The target is a Mycobacterium SDR family NAD(P)-dependent oxidoreductase.

Target sequence: MSLIAPALPQTPARPADQPKLFLVMDAGSDAGYFAARALLAAGYSVAVSGRHVGQLSRVVHGYSASRVYAVAADSTDQAQVMKLIAAVEHRFGRAITSVIRGSSYNQTAI

Starting minibinder sequence: DALIEALLKVLQNLSNRGAKIFAKVLEYFVKKGLEKQLDFFIEEVAKKLKNPNMSLEEKKEVFREALEKAKEEKKYPLSDKHFNERMSIVDNN

Predicted starting complex, target first:
């Protein structure tokens, strides 16, 4: 029997219908991490991918396995990306609403 | 879905530091079960966050303006307590 209440909030899923599903690629970066966390906070389910699963563990912290899923994949390898998409959709039982690249959110403003 | 489009627009127009602040604010809405206020906040930020070249301080001002609007909302207003908590996150990060 485990204690409930990780340090971060227990974010409820969106009600009734299964929450929409996002895939954040390159989520080992800080930009990808924050994008995935924002989507989870908004009530969506999120799959995250990156070159090394160990870099993805901070994304899943505080959320149930029904909301978040981490899978290693090389985003430059189309065959791995296709397998990643299939695995994610199988794991959640529904289609990915949008694929997001973590590197797209690394703009520094002055 | 308009909320999804707004959320993705915000994420595409934020720097790493801006995205960190945004995510912290969203998590505070969730902690208090303020889903309607969270949705409103996301949509207001998306309206005001015009381009990725805005400075961090300009982006933080967008967050403050969205929180002010959320406090003035008629249907699901953000309370003074919740407003102050989220303003503190923006000001201190």
């Amino acid at each position: 029997m485990s204690l409930i209440a990780p340090a971060l909030p227990q974010t409820p899923a969106r009600p009734a219908d299964q929450p929409k599903l996002f895939l954040v690629m390159d989520a080992g970066s800080d930009a990808g991490y924050f994008a995935a966390r924002a989507l989870l906070a908004a009530g969506y389910s999120v799959a995250v991918s990156g070159r090394h699963v160990g870099q993805l563990s901070r994304v899943v912290h505080g959320y149930s396995a029904s909301r978040v899923y981490a899978v290693a994949a090389d985003s430059t390898d189309q065959a791995q990306v296709m397998k990643l998409i299939a695995a994610v959709e199988h794991r959640f039982g529904r289609a990915i609403t949008s694929v997001i690249r973590g590197s797209s959110y690394n703009q520094t403003a002055i | 879905d308009a909320l999804i489009e707004a959320l993705l627009k915000v994420l595409q127009n934020l720097s790493n530091r801006g995205a960190k602040i945004f995510a912290k604010v969203l998590e505070y809405f969730v902690k208090k079960g303020l889903e309607k206020q969270l949705d409103f906040f996301i949509e207001e930020v998306a309206k005001k966050l015009k381009n990725p070249n805005m400075s961090l301080e300009e982006k933080k001002e967008v967050f403050r303006e969205a929180l002010e609007k959320a406090k003035e909302e008629k249907k699901y207003p953000l309370s003074d307590k919740h407003f102050n908590e989220r303003m503190s996150i923006v000001d201190n990060n």

All structures and effects described here are computational predictions rather than measurements.

## Mutant 1

When introduced into the starting binder, Leu11 to Met and Leu38 to Phe are predicted to impair binding. In the parent, Leu11 in helix 1 rests against target Ala35, Ala38 and Tyr105, while Leu38 in helix 3 only grazes the target. The mutant cannot be placed reliably, so the cause is unclear, and the parent is kept.

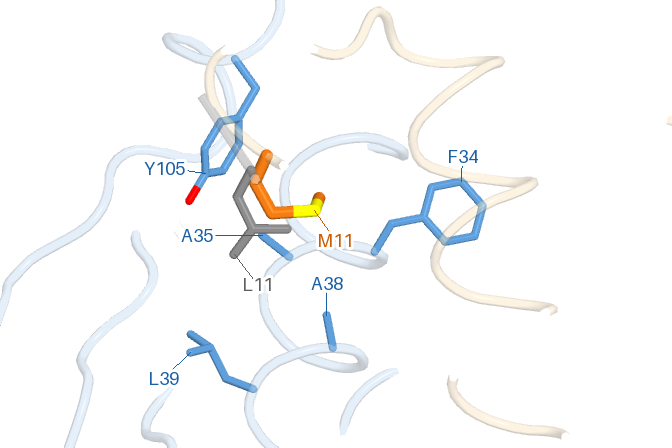
Binder Leu11 to Met, with the old side chain gray, the new one orange, and target residues including Ala35, Ala38 and Tyr105 blue. Throughout, dashed lines are the polar contacts of just the one model drawn; some don't hold up in repeat predictions, and the text doesn't count them.

## Mutant 2

Relative to the parent, Ile4 to Met with Leu11 to Val makes the modelled interaction weaker. Binder Ile4 normally lies against target Lys20, Phe22 and Tyr44. Both replacements are hydrophobic, suggesting that shape matters on helix 1, but no dependable structure shows which is responsible. Neither is retained.

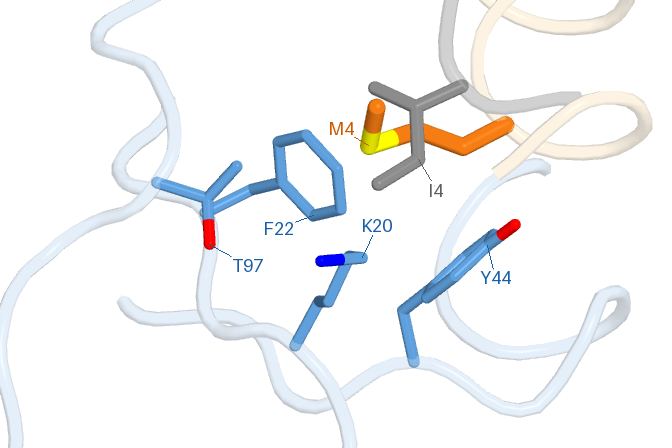
Binder Ile4 to Met, beside target Lys20, Phe22 and Tyr44.

## Mutant 3

Ala19 to Leu greatly strengthens predicted binding. The alanine, in binder helix 2, only brushes target Phe34, whereas leucine reaches target Ala31 and Tyr105, probably filling a hydrophobic gap. Nearby packing also shifts: binder Ala23 gains target Phe34, binder Leu11 trades target Ala35 and Tyr105 for Leu39, and binder Leu8 loses target Ile100. This mutant becomes the parent.

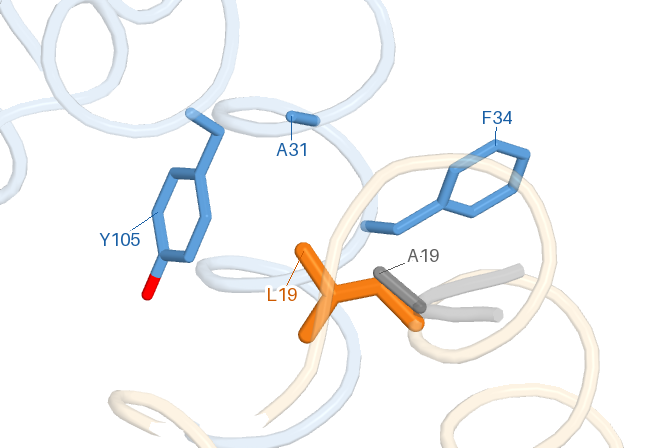
Binder Ala19 to Leu, with target Ala31, Phe34 and Tyr105.

## Mutant 4

In the new parent, Leu19 to Phe is predicted to impair binding severely. The leucine's fit against target Ala31 and Tyr105 gives way to an uncertain placement of the binder. The space plausibly accepts a branched aliphatic group but not a rigid ring, and Leu19 stays.

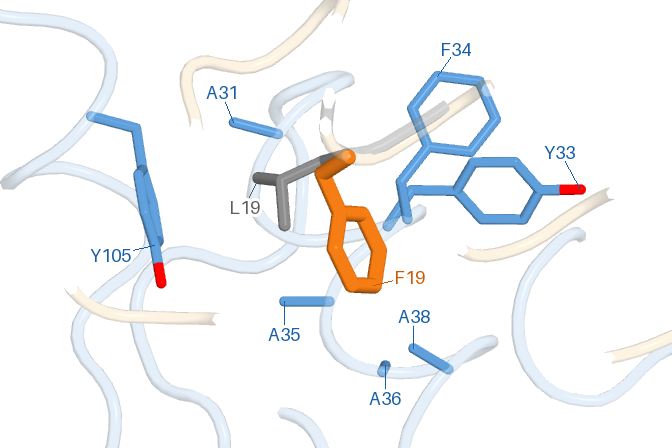
Binder Leu19 to Phe, overlaid on the parent's pose near target Ala31, Phe34 and Tyr105.

## Mutant 5

Compared with the parent, Leu7 to Arg with Phe22 to Asp makes the computed interaction much weaker. Binder Leu7 ordinarily meets target Leu39 and Tyr44, and binder Phe22 covers target Ala38. Burying charges on these largely nonpolar surfaces is probably costly, although the mutant yields no reliable complex to inspect. Both substitutions are dropped.

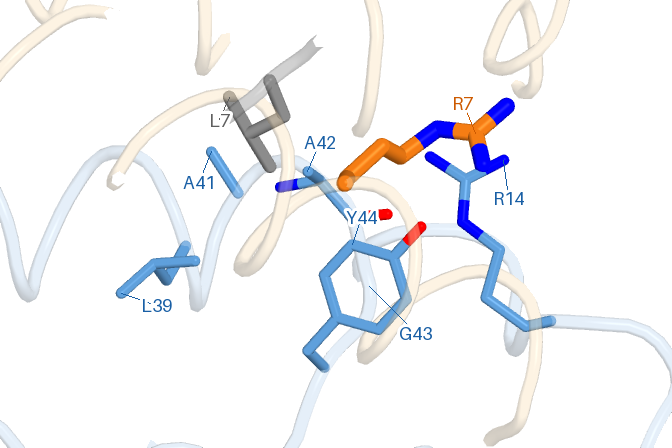
Binder Leu7 to Arg, overlaid on the parent's pose near target Leu39 and Tyr44.

## Mutant 6

Ala23 to Lys sharply weakens predicted binding and is not kept. In the parent, the alanine's methyl group tucks against target Phe34 and Ala38. The mutant's position is unresolved, but a long, charged side chain likely lacks room where the binder and target helices meet.

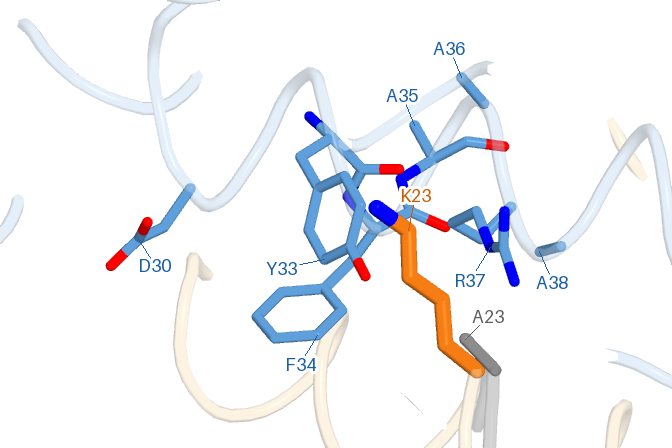
Binder Ala23 to Lys, superimposed on the parent's pose beside target Phe34, Arg37 and Ala38.

## Mutant 7

When introduced into the parent, Glu35 to Arg has essentially no effect on predicted binding. The glutamate skims target Pro12, while arginine hydrogen-bonds to the backbone of target Pro12 and Ala42. It also brings positive charge close to target Arg14, which may cancel the benefit. Binder Glu35 is retained.

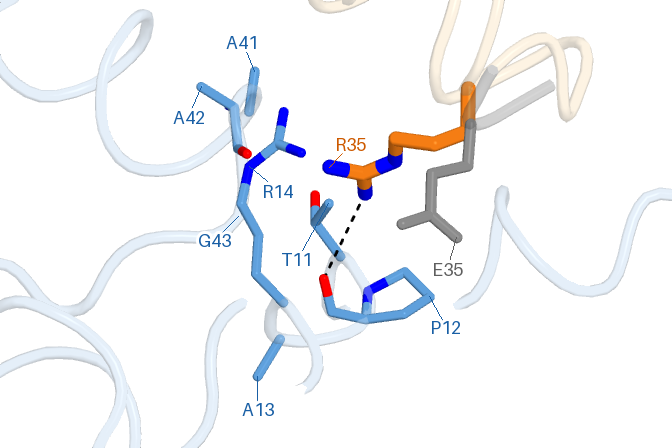
Binder Glu35 to Arg, with target Pro12, Arg14 and Ala42.

## Mutant 8

Relative to the parent, Leu14 to Trp with Ala23 to Phe makes the modelled interaction far weaker, leaving no well-defined complex. Binder Leu14 lies in a loop and hardly reaches target Tyr105, whereas binder Ala23 sits against target Phe34 and Ala38. Crowding at position 23 would agree with the lysine result, though the tryptophan may contribute. The parent stands.

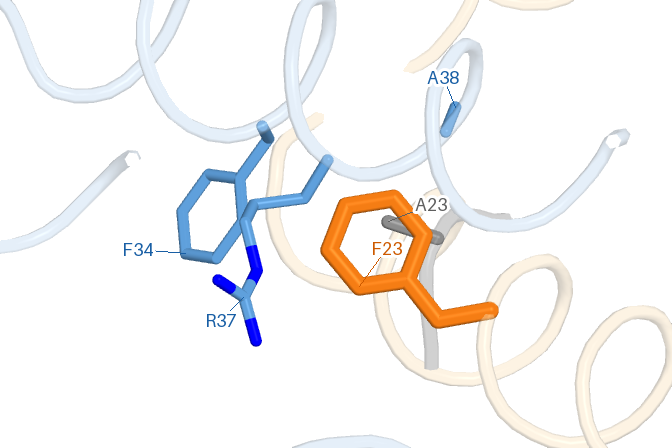
Binder Ala23 to Phe, overlaid on the parent's pose near target Phe34, Arg37 and Ala38.

## Mutant 9

Leu11 to Phe and Leu19 to Tyr together greatly weaken predicted binding. Binder Phe11 keeps target Leu39, adds packing against Ala35, Ala38, Ile100 and Tyr105, and moves its backbone hydrogen bond from target Tyr105 to Asn106. Binder Tyr19 adds target Phe34 to Ala31 and Tyr105. However, binder Leu7 loses target Leu39, and binder Leu8 loses target Phe22. The rings may gain local contact at the expense of the seating of helix 1, and neither is carried forward.

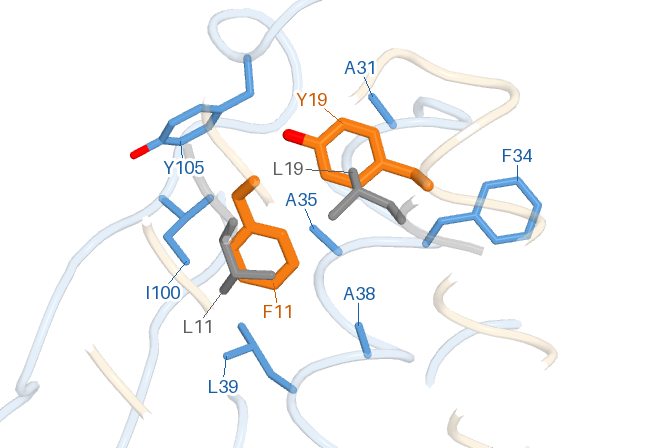
Binder Leu11 to Phe and Leu19 to Tyr, among target Ala31, Phe34, Leu39 and Tyr105.

## Mutant 10

In this binder, Glu27 to Asp is expected to impair binding severely. Glu27, in helix 2, forms a salt bridge with target Arg37. Aspartate keeps the charge but is one methylene shorter, so insufficient reach is a reasonable inference, though the mutant's geometry is uncertain. The glutamate stays.

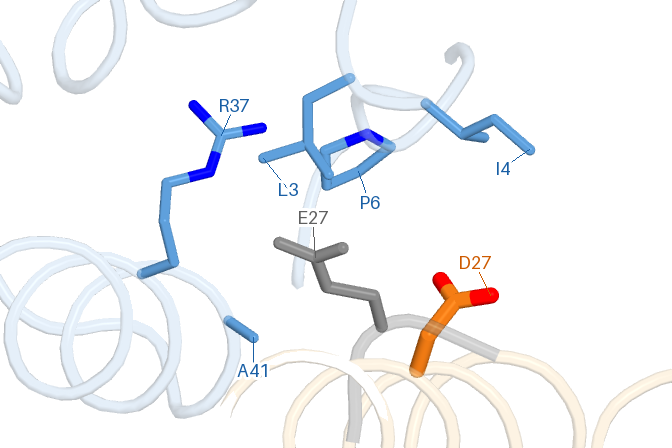
Binder Glu27 to Asp, superimposed on the parent's pose near target Arg37 and Ala41.

## Mutant 11

Against the parent, Leu7 to Phe with Phe22 to Asn makes the predicted interaction much weaker, and the pair is discarded. No trustworthy arrangement emerges. A ring at binder position 7 could crowd target Leu39 and Tyr44, or the small, polar asparagine could cover target Ala38 poorly.

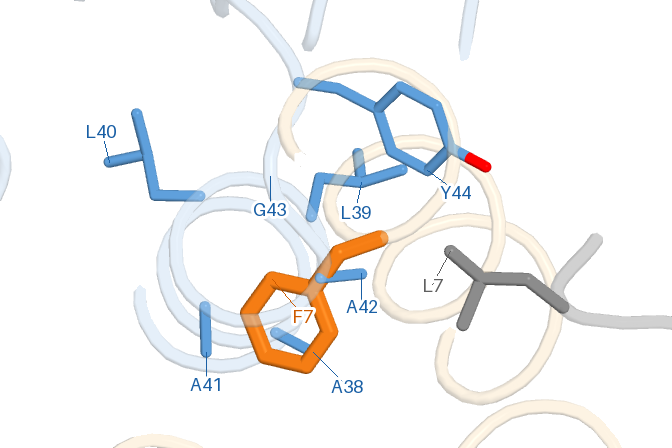
Binder Leu7 to Phe, overlaid on the parent's pose beside target Leu39 and Tyr44.

## Mutant 12

Asp39 to Arg leaves computed binding about the same. The aspartate's salt bridge to target Arg14 disappears and the new arginine finds no lasting partner, while binder Glu27 gains packing against target Arg37. Either the lost bridge contributes little or this adjustment compensates. The parent is unchanged.

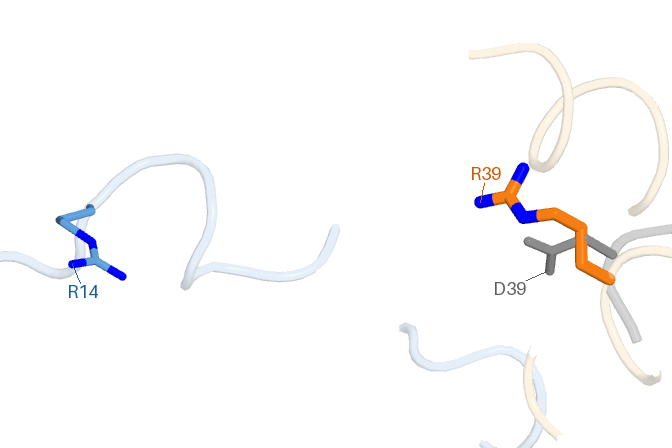
Binder Asp39 to Arg, with target Arg14.

## Mutant 13

Introduced together, Gln12 to Val and Lys20 to Ile are predicted to impair binding greatly. Valine meets target Tyr105, where the parent's glutamine has no stable contact, and isoleucine preserves the lysine's contact with target Phe34. Binder Ala23 loses target Ala38, hinting at a shift of helix 2, but the contacts do not fully explain so large a decline. Neither substitution is kept.

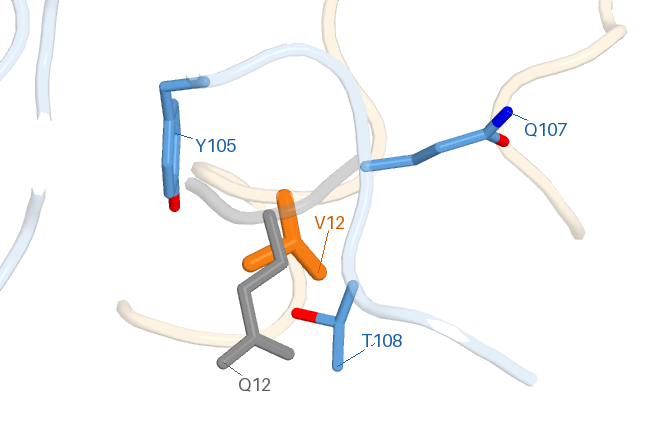
Binder Gln12 to Val, near target Tyr105, Gln107 and Thr108.

## Mutant 14

Relative to the parent, Glu35 to Ser with Leu38 to Val makes the modelled interaction neither clearly stronger nor weaker. Binder position 35 still skims target Pro12, and position 38 exchanges glancing contact with target Arg14 and Ala41 for a similar touch on Ala42. Trimming these marginal side chains apparently costs little, and the parent is retained.

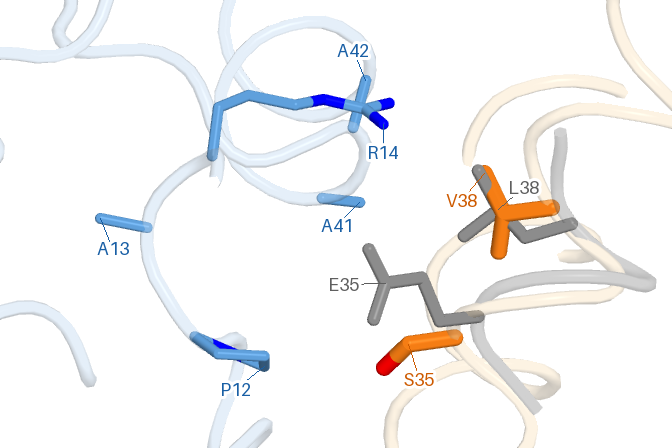
Binder Leu38 to Val and Glu35 to Ser, with target Pro12, Arg14, Ala41 and Ala42.

## Mutant 15

Ser15 to Tyr with Lys20 to Thr severely weakens predicted binding and is not adopted. In the parent, loop residue Ser15 lies against target Tyr105, and Lys20 against target Phe34. The mutant has no reliable placement. Both variants with a beta-branched residue at binder position 20 fare poorly, perhaps because such residues suit helices less well, but neither isolates that substitution.

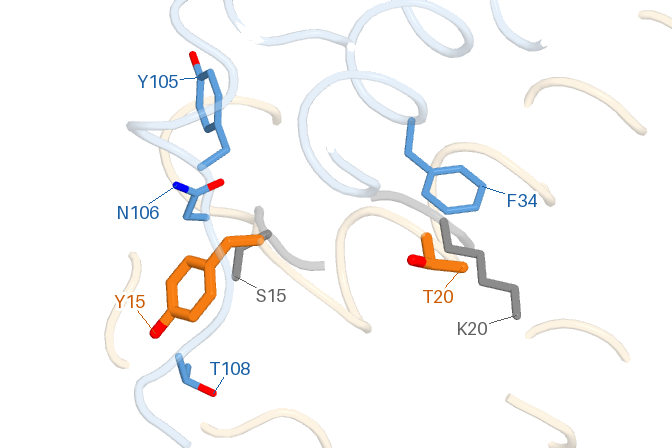
Binder Ser15 to Tyr and Lys20 to Thr, near target Phe34 and Tyr105.

## Mutant 16

When introduced into the parent, Asn16 to Leu and Leu38 to Arg improve predicted binding. Where the asparagine makes only glancing contact, leucine settles against target Asp30, Ala31 and Phe34, plausibly extending the hydrophobic face of helix 2. Binder Arg38 replaces a marginal contact with a hydrogen bond to the backbone of target Ala41 and packing against Ala42, despite the like charge of target Arg14 nearby. Binder Val30 also gains target Pro12. The substitutions' contributions cannot be separated, and both pass into the new parent.

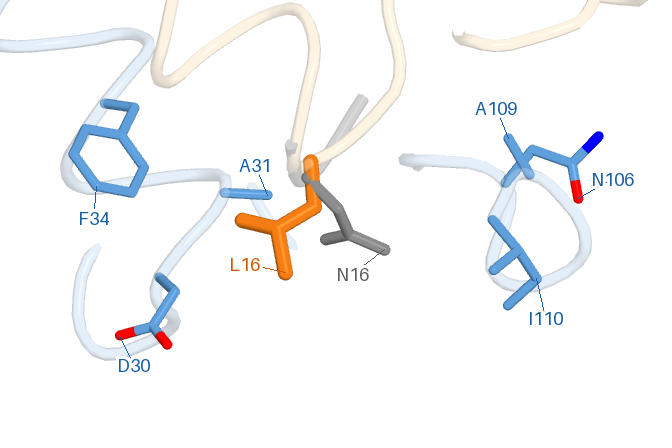
Binder Asn16 to Leu, with target Asp30, Ala31 and Phe34.

## Mutant 17

Compared with this parent, Leu14 to Phe with Leu19 to Tyr makes the computed interaction far weaker. Binder position 14 loses its faint contact with target Tyr105, and position 19 keeps target Tyr105 but loses Ala31. The backbone hydrogen bond from binder Leu11 to target Tyr105 also disappears. A poor aromatic fit at position 19 is again plausible, though not isolated here, and both substitutions are rejected.

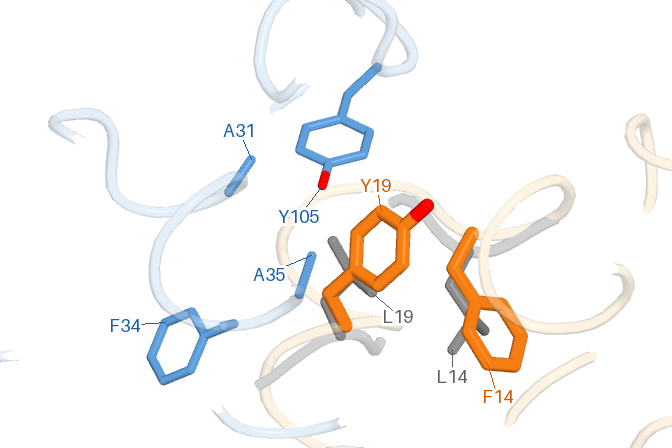
Binder Leu19 to Tyr and Leu14 to Phe, near target Ala31, Phe34 and Tyr105.

## Final design and interface preferences

The best design is mutant 16, which carries Asn16 to Leu, Ala19 to Leu and Leu38 to Arg. Its interface is confidently modelled, and its predicted binding is far better than that of the starting binder.

Final sequence: DALIEALLKVLQNLSLRGLKIFAKVLEYFVKKGLEKQRDFFIEEVAKKLKNPNMSLEEKKEVFREALEKAKEEKKYPLSDKHFNERMSIVDNN

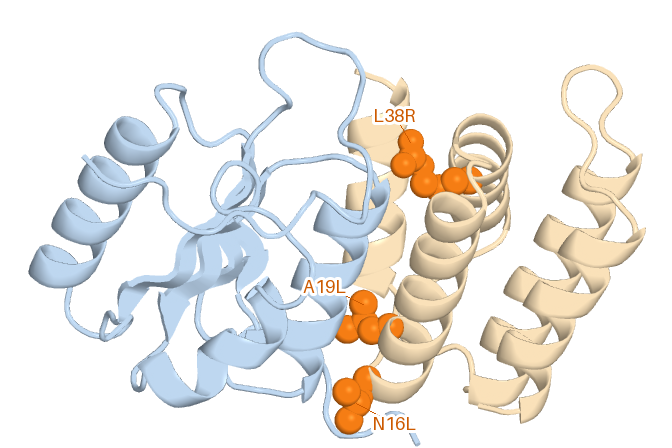
The final complex, with the target pale blue, the binder pale orange and side chains that differ from the start as orange spheres.

The predictions favor a closely fitted hydrophobic face across binder helices 1 and 2. On helix 1, aliphatic Ile4, Leu7, Leu8 and Leu11 cover target Phe22, Leu39 and Tyr44. On helix 2, Leu19 against target Ala31 and Tyr105 gives the clearest individual gain. Binder position 23 appears to need a small side chain, with nonpolar Phe22 and Leu26 joining it around target Ala38, while position 27 favors glutamate's reach toward target Arg37. Binder Leu16 and Arg38 are favored as a pair, and helix 3 tolerates charge reversal at position 35 or 39.

The predictions argue against aromatic rings at binder position 19, bulk at 23 and a shorter acid at 27. Paired substitutions also caution against charges at 7 and 22 and against replacing Leu11 or Lys20. Added contacts alone do not ensure better predicted binding, particularly when existing packing is lost.